# Fitting a minibinder to acylphosphatase

The target was acylphosphatase from Saccharospirillaceae.

Target sequence: MLCMKAWVYGKVQGVGYRMYCRKRARELGVAGYAQNLPDGRVEVLMYGEEDALSAMIDSLHEGPRFSQVLGVDVERVSTGETPPQGFMTG

Starting minibinder sequence: MKKKSKSYAYILPAEERELLIELHELVEKNPKYEKEYDRLVKRLIRIRKEYRRKTKGPGIVERKPSDFSEEEREVLEEHRELRRKVLQ

The two are predicted to dock like this:
């Protein structure tokens, strides 16, 4: 199990991006969250198996129909004391 | 000792990231540049998708400007030119 955080930028707020992330994460068995940032980016925390995270990152680059994803920056992070149990939007 | 993550994500240089974020915001405020911006954005997305396909591997890779193809460098320069136009 790995934990990663991604920052997605482009036309990614107000286009259903966070709900898209939740749907894909549930399909892939990935826990974490997707959250809008004040600067227009979406922050995505992802916890899951390596192959699932690879597929999730591919999905982040695609995005939903009306999004335009200019980039996805990804970093390995620690889960802290308790790994996430589901995938939340905020 | 091997410290590298597997390569399945790419982190952009800070200067490029800042350019892309700023230009997006500027064009939202100046819609007359929207068509030119959309063309550049779609081209950059296509170039980066091909880069990920060609270099796909396990882990995370920080991209450096020296890693950019000639085509990617040209499109990024066009983004900088558009930013200058919008800021006038």
């Amino acid at each position: 199990m790995l934990c990663m955080k991604a920052w997605v930028y482009g036309k990614v707020q107000g286009v259903g991006y966070r709900m898209y992330c939740r749907k894909r994460a549930r399909e892939l068995g990935v826990a974490g969250y997707a959250q809008n940032l004040p600067d227009g980016r979406v922050e995505v925390l992802m916890y899951g198996e390596e192959d699932a995270l690879s597929a999730m990152i591919d999905s982040l680059h695609e995005g939903p129909r009306f999004s335009q994803v200019l980039g996805v920056d990804v970093e390995r992070v620690s889960t802290g004391e308790t790994p996430p149990q589901g995938f939340m939007t905020g | 000792m091997k410290k590298k993550s597997k390569s399945y994500a790419y982190i952009l240089p800070a200067e490029e990231r800042e350019l892309l974020i700023e230009l997006h915001e500027l064009v939202e405020k100046n819609p007359k540049y929207e068509k030119e911006y959309d063309r550049l954005v779609k081209r950059l997305i296509r170039i980066r998708k091909e880069y990920r396909r060609k270099t796909k591997g396990p882990g995370i890779v920080e991209r450096k400007p020296s890693d950019f193809s000639e085509e990617e460098r040209e499109v990024l320069e066009e983004h900088r030119e558009l930013r200058r136009k919008v800021l006038q």

All structures here, and the binding outcomes drawn from them, were computed rather than measured.

## The binder's first two helices

The first design made the substitution L20Y in helix 1. The starting binder had no reliable placement on the target, so Leu20 had no assignable contacts. Following L20Y, it was predicted to bind about as tightly as before. An aromatic ring did not settle the placement, and the starting sequence remained the baseline.

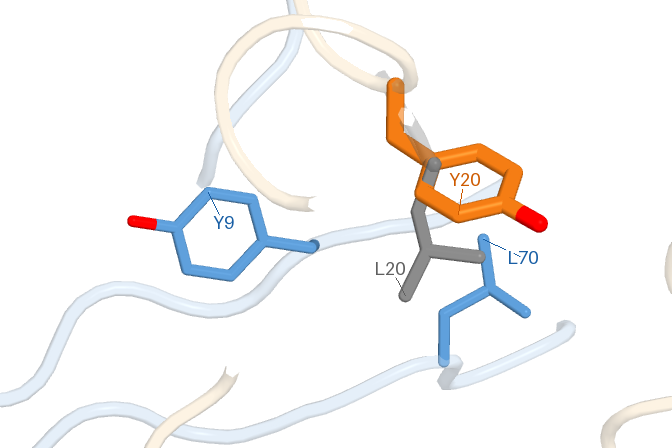
L20Y near target Tyr9 and Leu70, with the old side chain gray, the new one orange and target residues blue. Throughout, dashed lines are the polar contacts of just the one model drawn; the description keeps to bonds found in a majority of the models.

K49R changed Lys49 in helix 2, also without a known partner. Predicted affinity stayed flat. Arginine kept the positive charge, and the pose stayed uncertain.

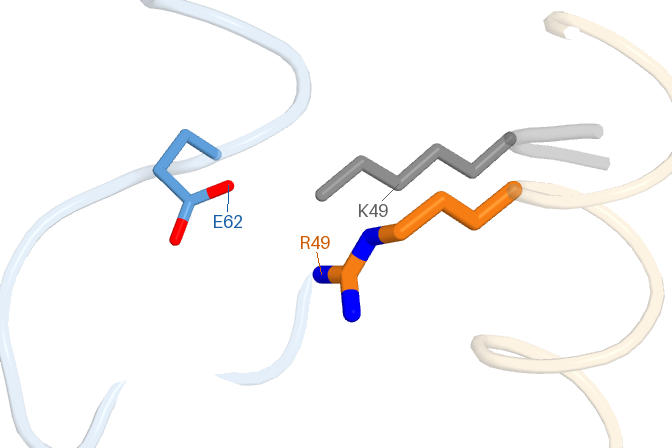
K49R near target Glu62.

R17P replaced Arg17 in helix 1, whose contacts were likewise undefined. The modelled binder was about as potent as the baseline. Proline can disrupt a helix, but there may have been little binding to lose.

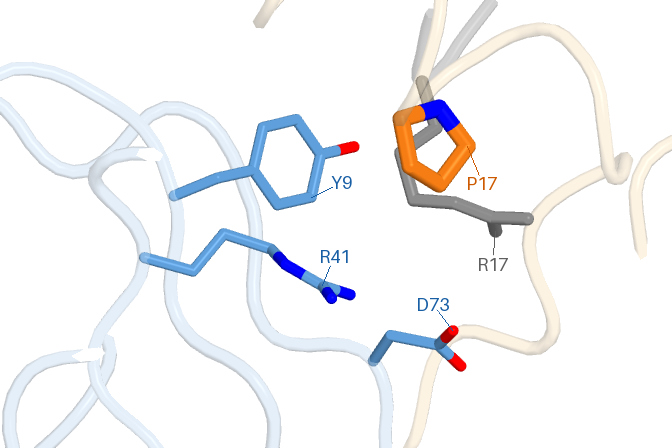
R17P near target Tyr9, Arg41 and Asp73.

L20I swapped the binder's still unplaced Leu20 for its isomer. With it, the design ranked alongside the baseline in predicted binding. Moving the side chain's branch point produced no clear docking.

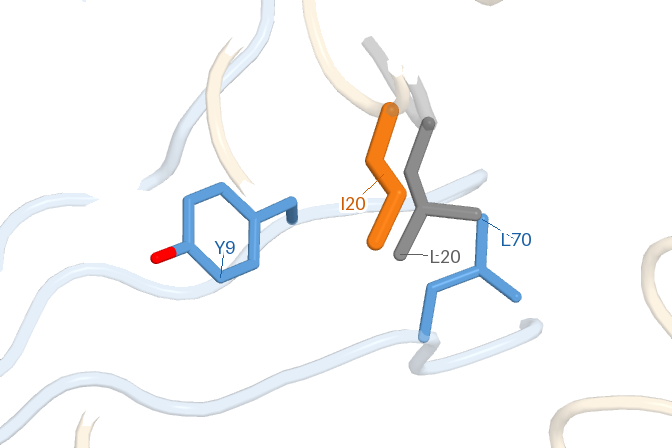
L20I near target Tyr9 and Leu70.

I45K+R52L altered Ile45 and Arg52 in helix 2, neither with established contacts. The pair was predicted to be detrimental to binding. It exchanged the locations of a hydrophobic group and a positive charge, but without a dependable pose the cause was unclear.

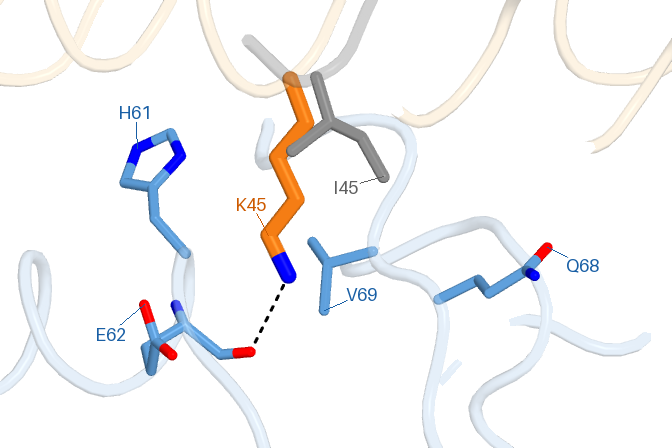
I45K near target His61, Glu62, Gln68 and Val69.

K6R+I45P changed the binder's loop residue Lys6 and again Ile45, both without known partners. The computed effect on binding was unfavorable. Proline may have distorted helix 2, though no reliable contacts supported that explanation.

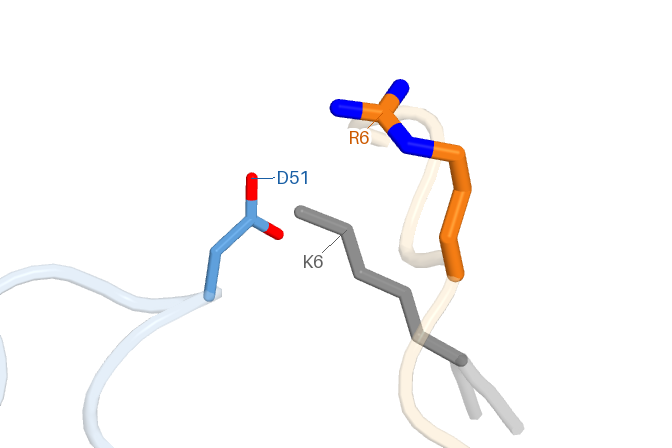
K6R near target Asp51, with the old binder laid onto the new pose.

## The middle of helix 2

Y37W+L44Y enlarged Tyr37 and Leu44, two turns apart on the undocked binder's helix 2. Following these substitutions, the binder was predicted to bind more tightly, and it became the baseline. It now had a credible pose, with Trp37 against target Lys11 and Tyr44 grazing target Leu70. Tryptophan's broad ring suits lysine's long hydrocarbon stem and may have provided an anchor, but neither substitution was tested alone.

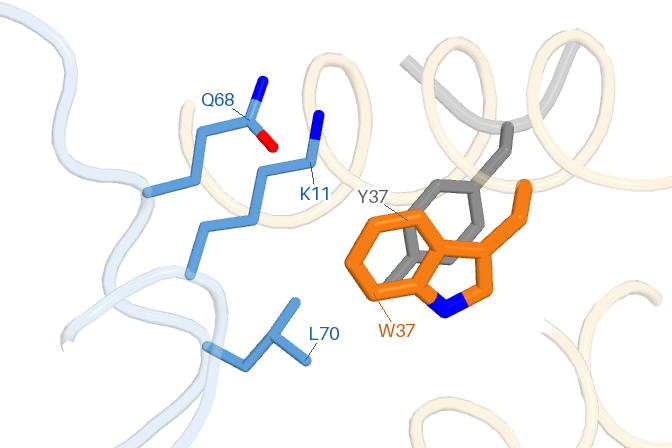
Y37W near target Lys11, Gln68 and Leu70.

V41Q+R48F replaced Val41, which rested on target Gln68 and Leu70, and Arg48, which hydrogen-bonded to that leucine's backbone. Predicted affinity went down. The pose became uncertain again. Phenylalanine cannot donate that hydrogen bond, and glutamine is longer and more polar than valine, so either could have contributed.

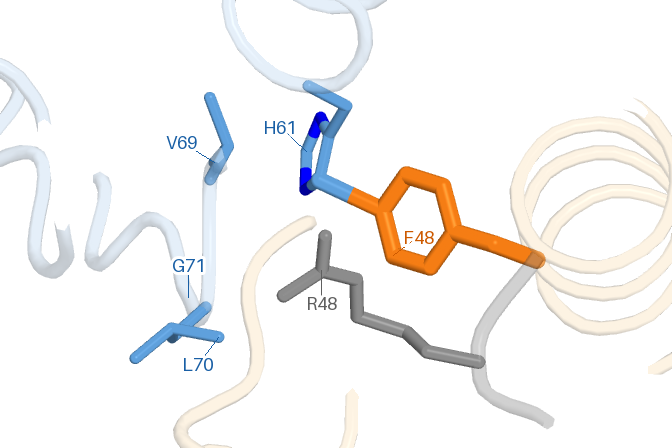
R48F near target His61, Val69, Leu70 and Gly71.

Y10L+V41F changed the same valine along with Tyr10, a strand 1 residue that only brushed target Val72. The modelled binder was far less potent than the baseline. It no longer docked convincingly. Since Tyr10 made so little contact, crowding by Phe41 was a plausible cause, although the tyrosine might have supported the binder's own fold.

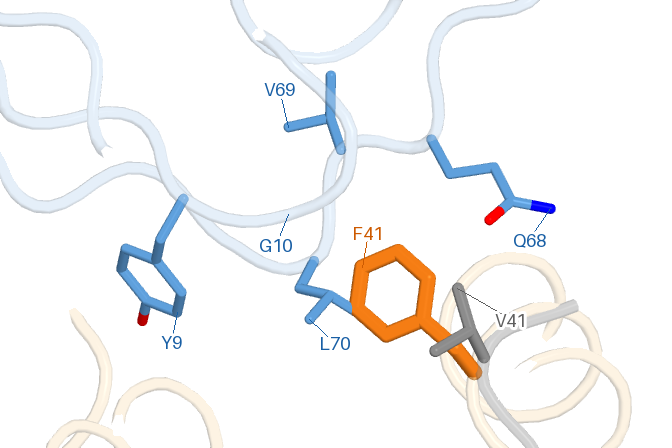
V41F laid onto the earlier pose, near target Gln68, Val69 and Leu70.

## Helix 1 and its surroundings

E25V replaced Glu25 in helix 1, which lay just within reach of target Asp39. With it, the design ranked above the baseline in predicted binding and was carried forward. Val25 touched Asp39 just as lightly, while binder His24 stopped packing against target Gly10. The gain may have come from removing repulsion between two negative charges.

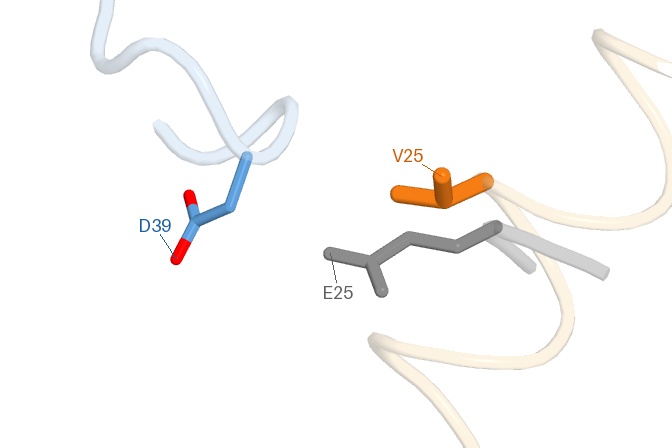
E25V near target Asp39.

R17L+E34F removed two charges. Binder Arg17 lay against target Tyr9 and formed a salt bridge with target Asp73, while Glu34 in helix 2 skimmed target Lys11. The pair was predicted to be severely detrimental to binding. No trustworthy pose remained, perhaps because hydrophobic side chains could not complement those target charges.

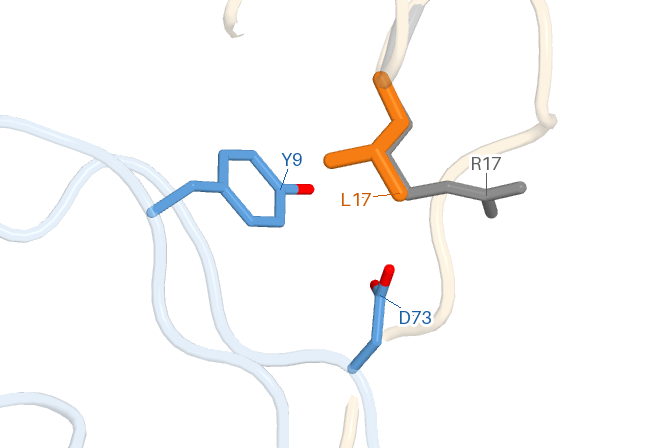
R17L laid onto the earlier pose, near target Tyr9 and Asp73.

L12A+R48Q shortened Leu12, a loop residue glancing off target Tyr9 and Asp73, and Arg48, which in this baseline leaned on target Val69 and Leu70 and hydrogen-bonded to the Val69 backbone. The computed effect on binding was negligible, and the baseline stood. Ala12 kept the faint contacts, Gln48 made no lasting ones, and binder Arg52 lost its salt bridge to target Asp58. These arginine contacts therefore looked dispensable, unless Ala12 offset their loss.

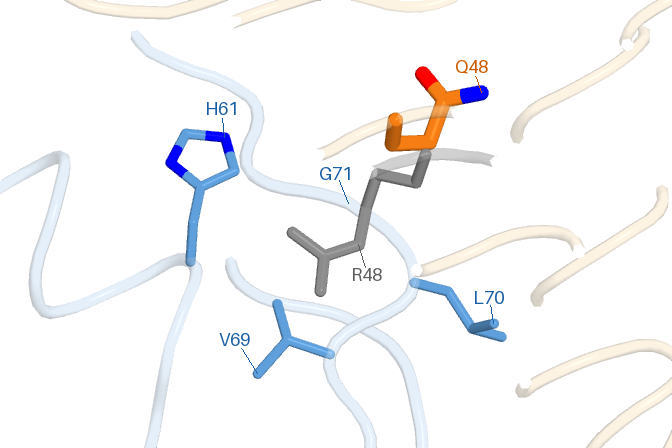
R48Q near target His61, Val69, Leu70 and Gly71.

L12E+V25I revisited two marginal binder residues, Leu12 beside target Tyr9 and Asp73, and Val25 beside target Asp39. Following the change, the binder was expected to bind about as tightly as the baseline, which was retained. Both new side chains stayed marginal. Binder Tyr8 lost contact with target Glu50 and Ser54, as did binder Ile11 with target Asp73, at no evident net cost.

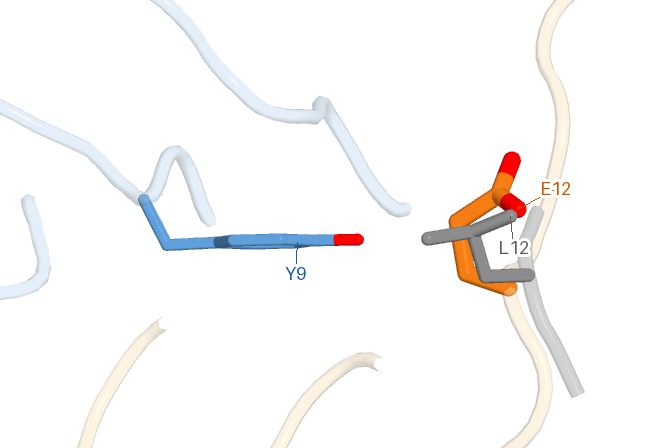
L12E near target Tyr9.

R17E+I21R reversed the charge of Arg17, the partner of target Tyr9 and Asp73, and replaced Ile21, which nestled against target Tyr9 and Arg41. Predicted affinity fell sharply. The binder lost its defined placement. Repulsion was a likely reason, since the baseline pose would put glutamate beside the target's aspartate and arginine beside its arginine.

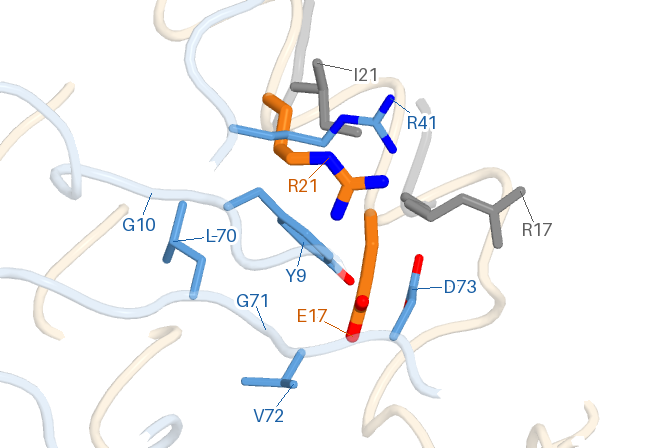
R17E+I21R laid onto the earlier pose, near target Tyr9, Arg41 and Asp73.

H24R replaced His24 in helix 1, which hydrogen-bonded to the backbone of target Gly10. The modelled binder was far more potent and became the baseline. Arg24 lay across target Gly10 and Lys11, and binder Glu34 gained a salt bridge to that lysine. Glycine leaves the backbone exposed, and arginine's long side chain may have covered it better, settling the binder so that the neighboring charges could pair.

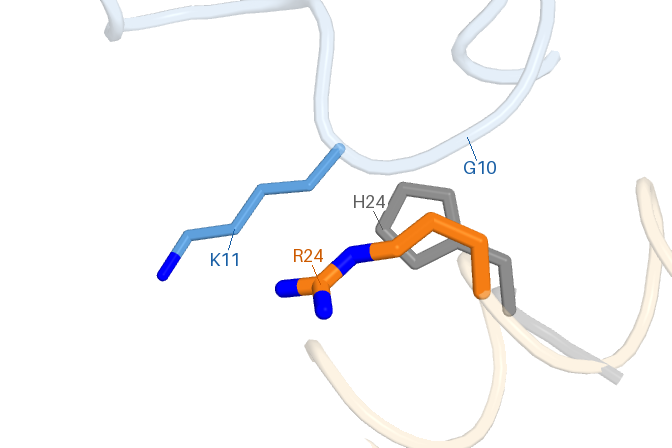
H24R near target Gly10 and Lys11.

## The N-terminal loop and the face opposite target Gln68

S7T+K42R changed Ser7, a loop residue with no consistent target contact, and Lys42 in helix 2, which grazed target Gln68. With both, the design ranked above the baseline in predicted binding and replaced it. Neither new side chain added contacts, but binder Lys6 gained a salt bridge to target Asp58, and binder Ile21 reached target Asp39. The benefit may have come indirectly, from a small shift in fit.

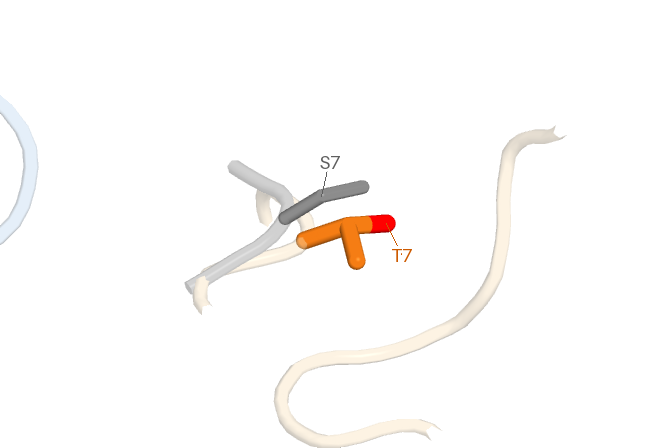
S7T, with no target residue close enough to draw.

V41R put a long, charged side chain where binder Val41 sat against target Gln68 and Leu70. It was predicted to be strongly detrimental to binding. The arginine kept both contacts and even hydrogen-bonded to the Gln68 backbone, but binder Lys6 lost its bridge to target Asp58. Accommodating the extra bulk probably disturbed the wider fit.

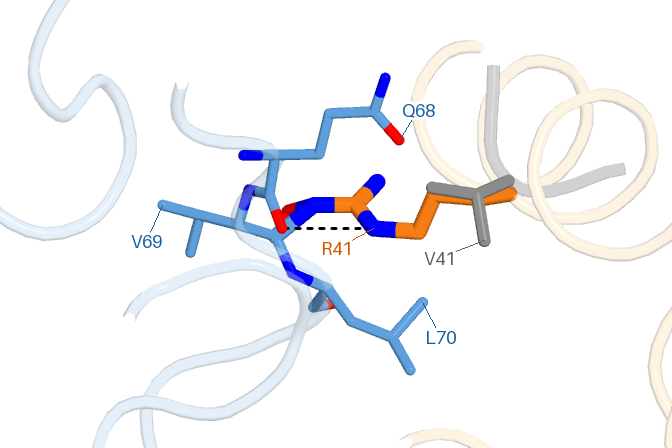
V41R near target Gln68, Val69 and Leu70.

V41A put a methyl side chain in place of the same valine, again opposite target Gln68 and Leu70. The computed effect on binding was favorable, and the substitution was kept. Ala41 touched both residues only lightly. Glutamine, phenylalanine and arginine had all appeared here in poorer designs, suggesting a tight space where a small residue let helix 2 sit more comfortably.

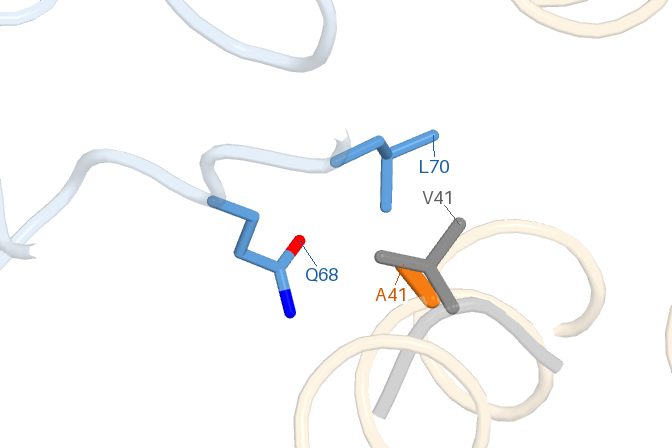
V41A near target Gln68 and Leu70.

## The assembled interface

The best design combined S7T+H24R+E25V+Y37W+V41A+K42R+L44Y. It had a confidently modelled interface and was predicted to bind far better than the start.

Final sequence: MKKKSKTYAYILPAEERELLIELRVLVEKNPKYEKEWDRLARRYIRIRKEYRRKTKGPGIVERKPSDFSEEEREVLEEHRELRRKVLQ

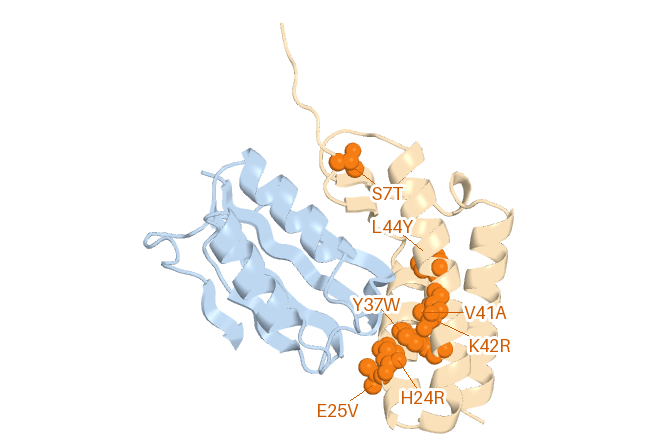
The final complex, with the target pale blue, the binder pale orange and side chains that differ from the start as orange spheres.

The predictions favored a binder that laid two helices across the target's strands. On helix 1, they favored arginine at 17 to pair with target Asp73, hydrophobic Leu20 and Ile21 against target Tyr9, arginine at 24 over target Gly10 and Lys11, and an uncharged residue at 25 beside target Asp39.

On helix 2, they favored acidic Glu34 and aromatic Trp37 around target Lys11, with a small residue at 41. Binder Asp38 hydrogen-bonded to target Gln68, while Tyr44 and Ile45 supplied nonpolar surface along target Gln68 to Leu70. Farther out, binder Arg48, Lys49 and Arg52 met target Leu70, Glu62 and His61, respectively. Binder Ala9, Ile11 and Ile60 covered target Asp73 and Val74, and binder Tyr8 reached the target helix bearing Glu50 and Ser54. There was less evidence that these outer contacts were needed.

The predictions argued against bulk at binder position 41, even when it added a hydrogen bond. Paired substitutions also warned against stripping the charges from binder positions 17 and 34, and against facing target Asp73 and Arg41 with charges of their own sign.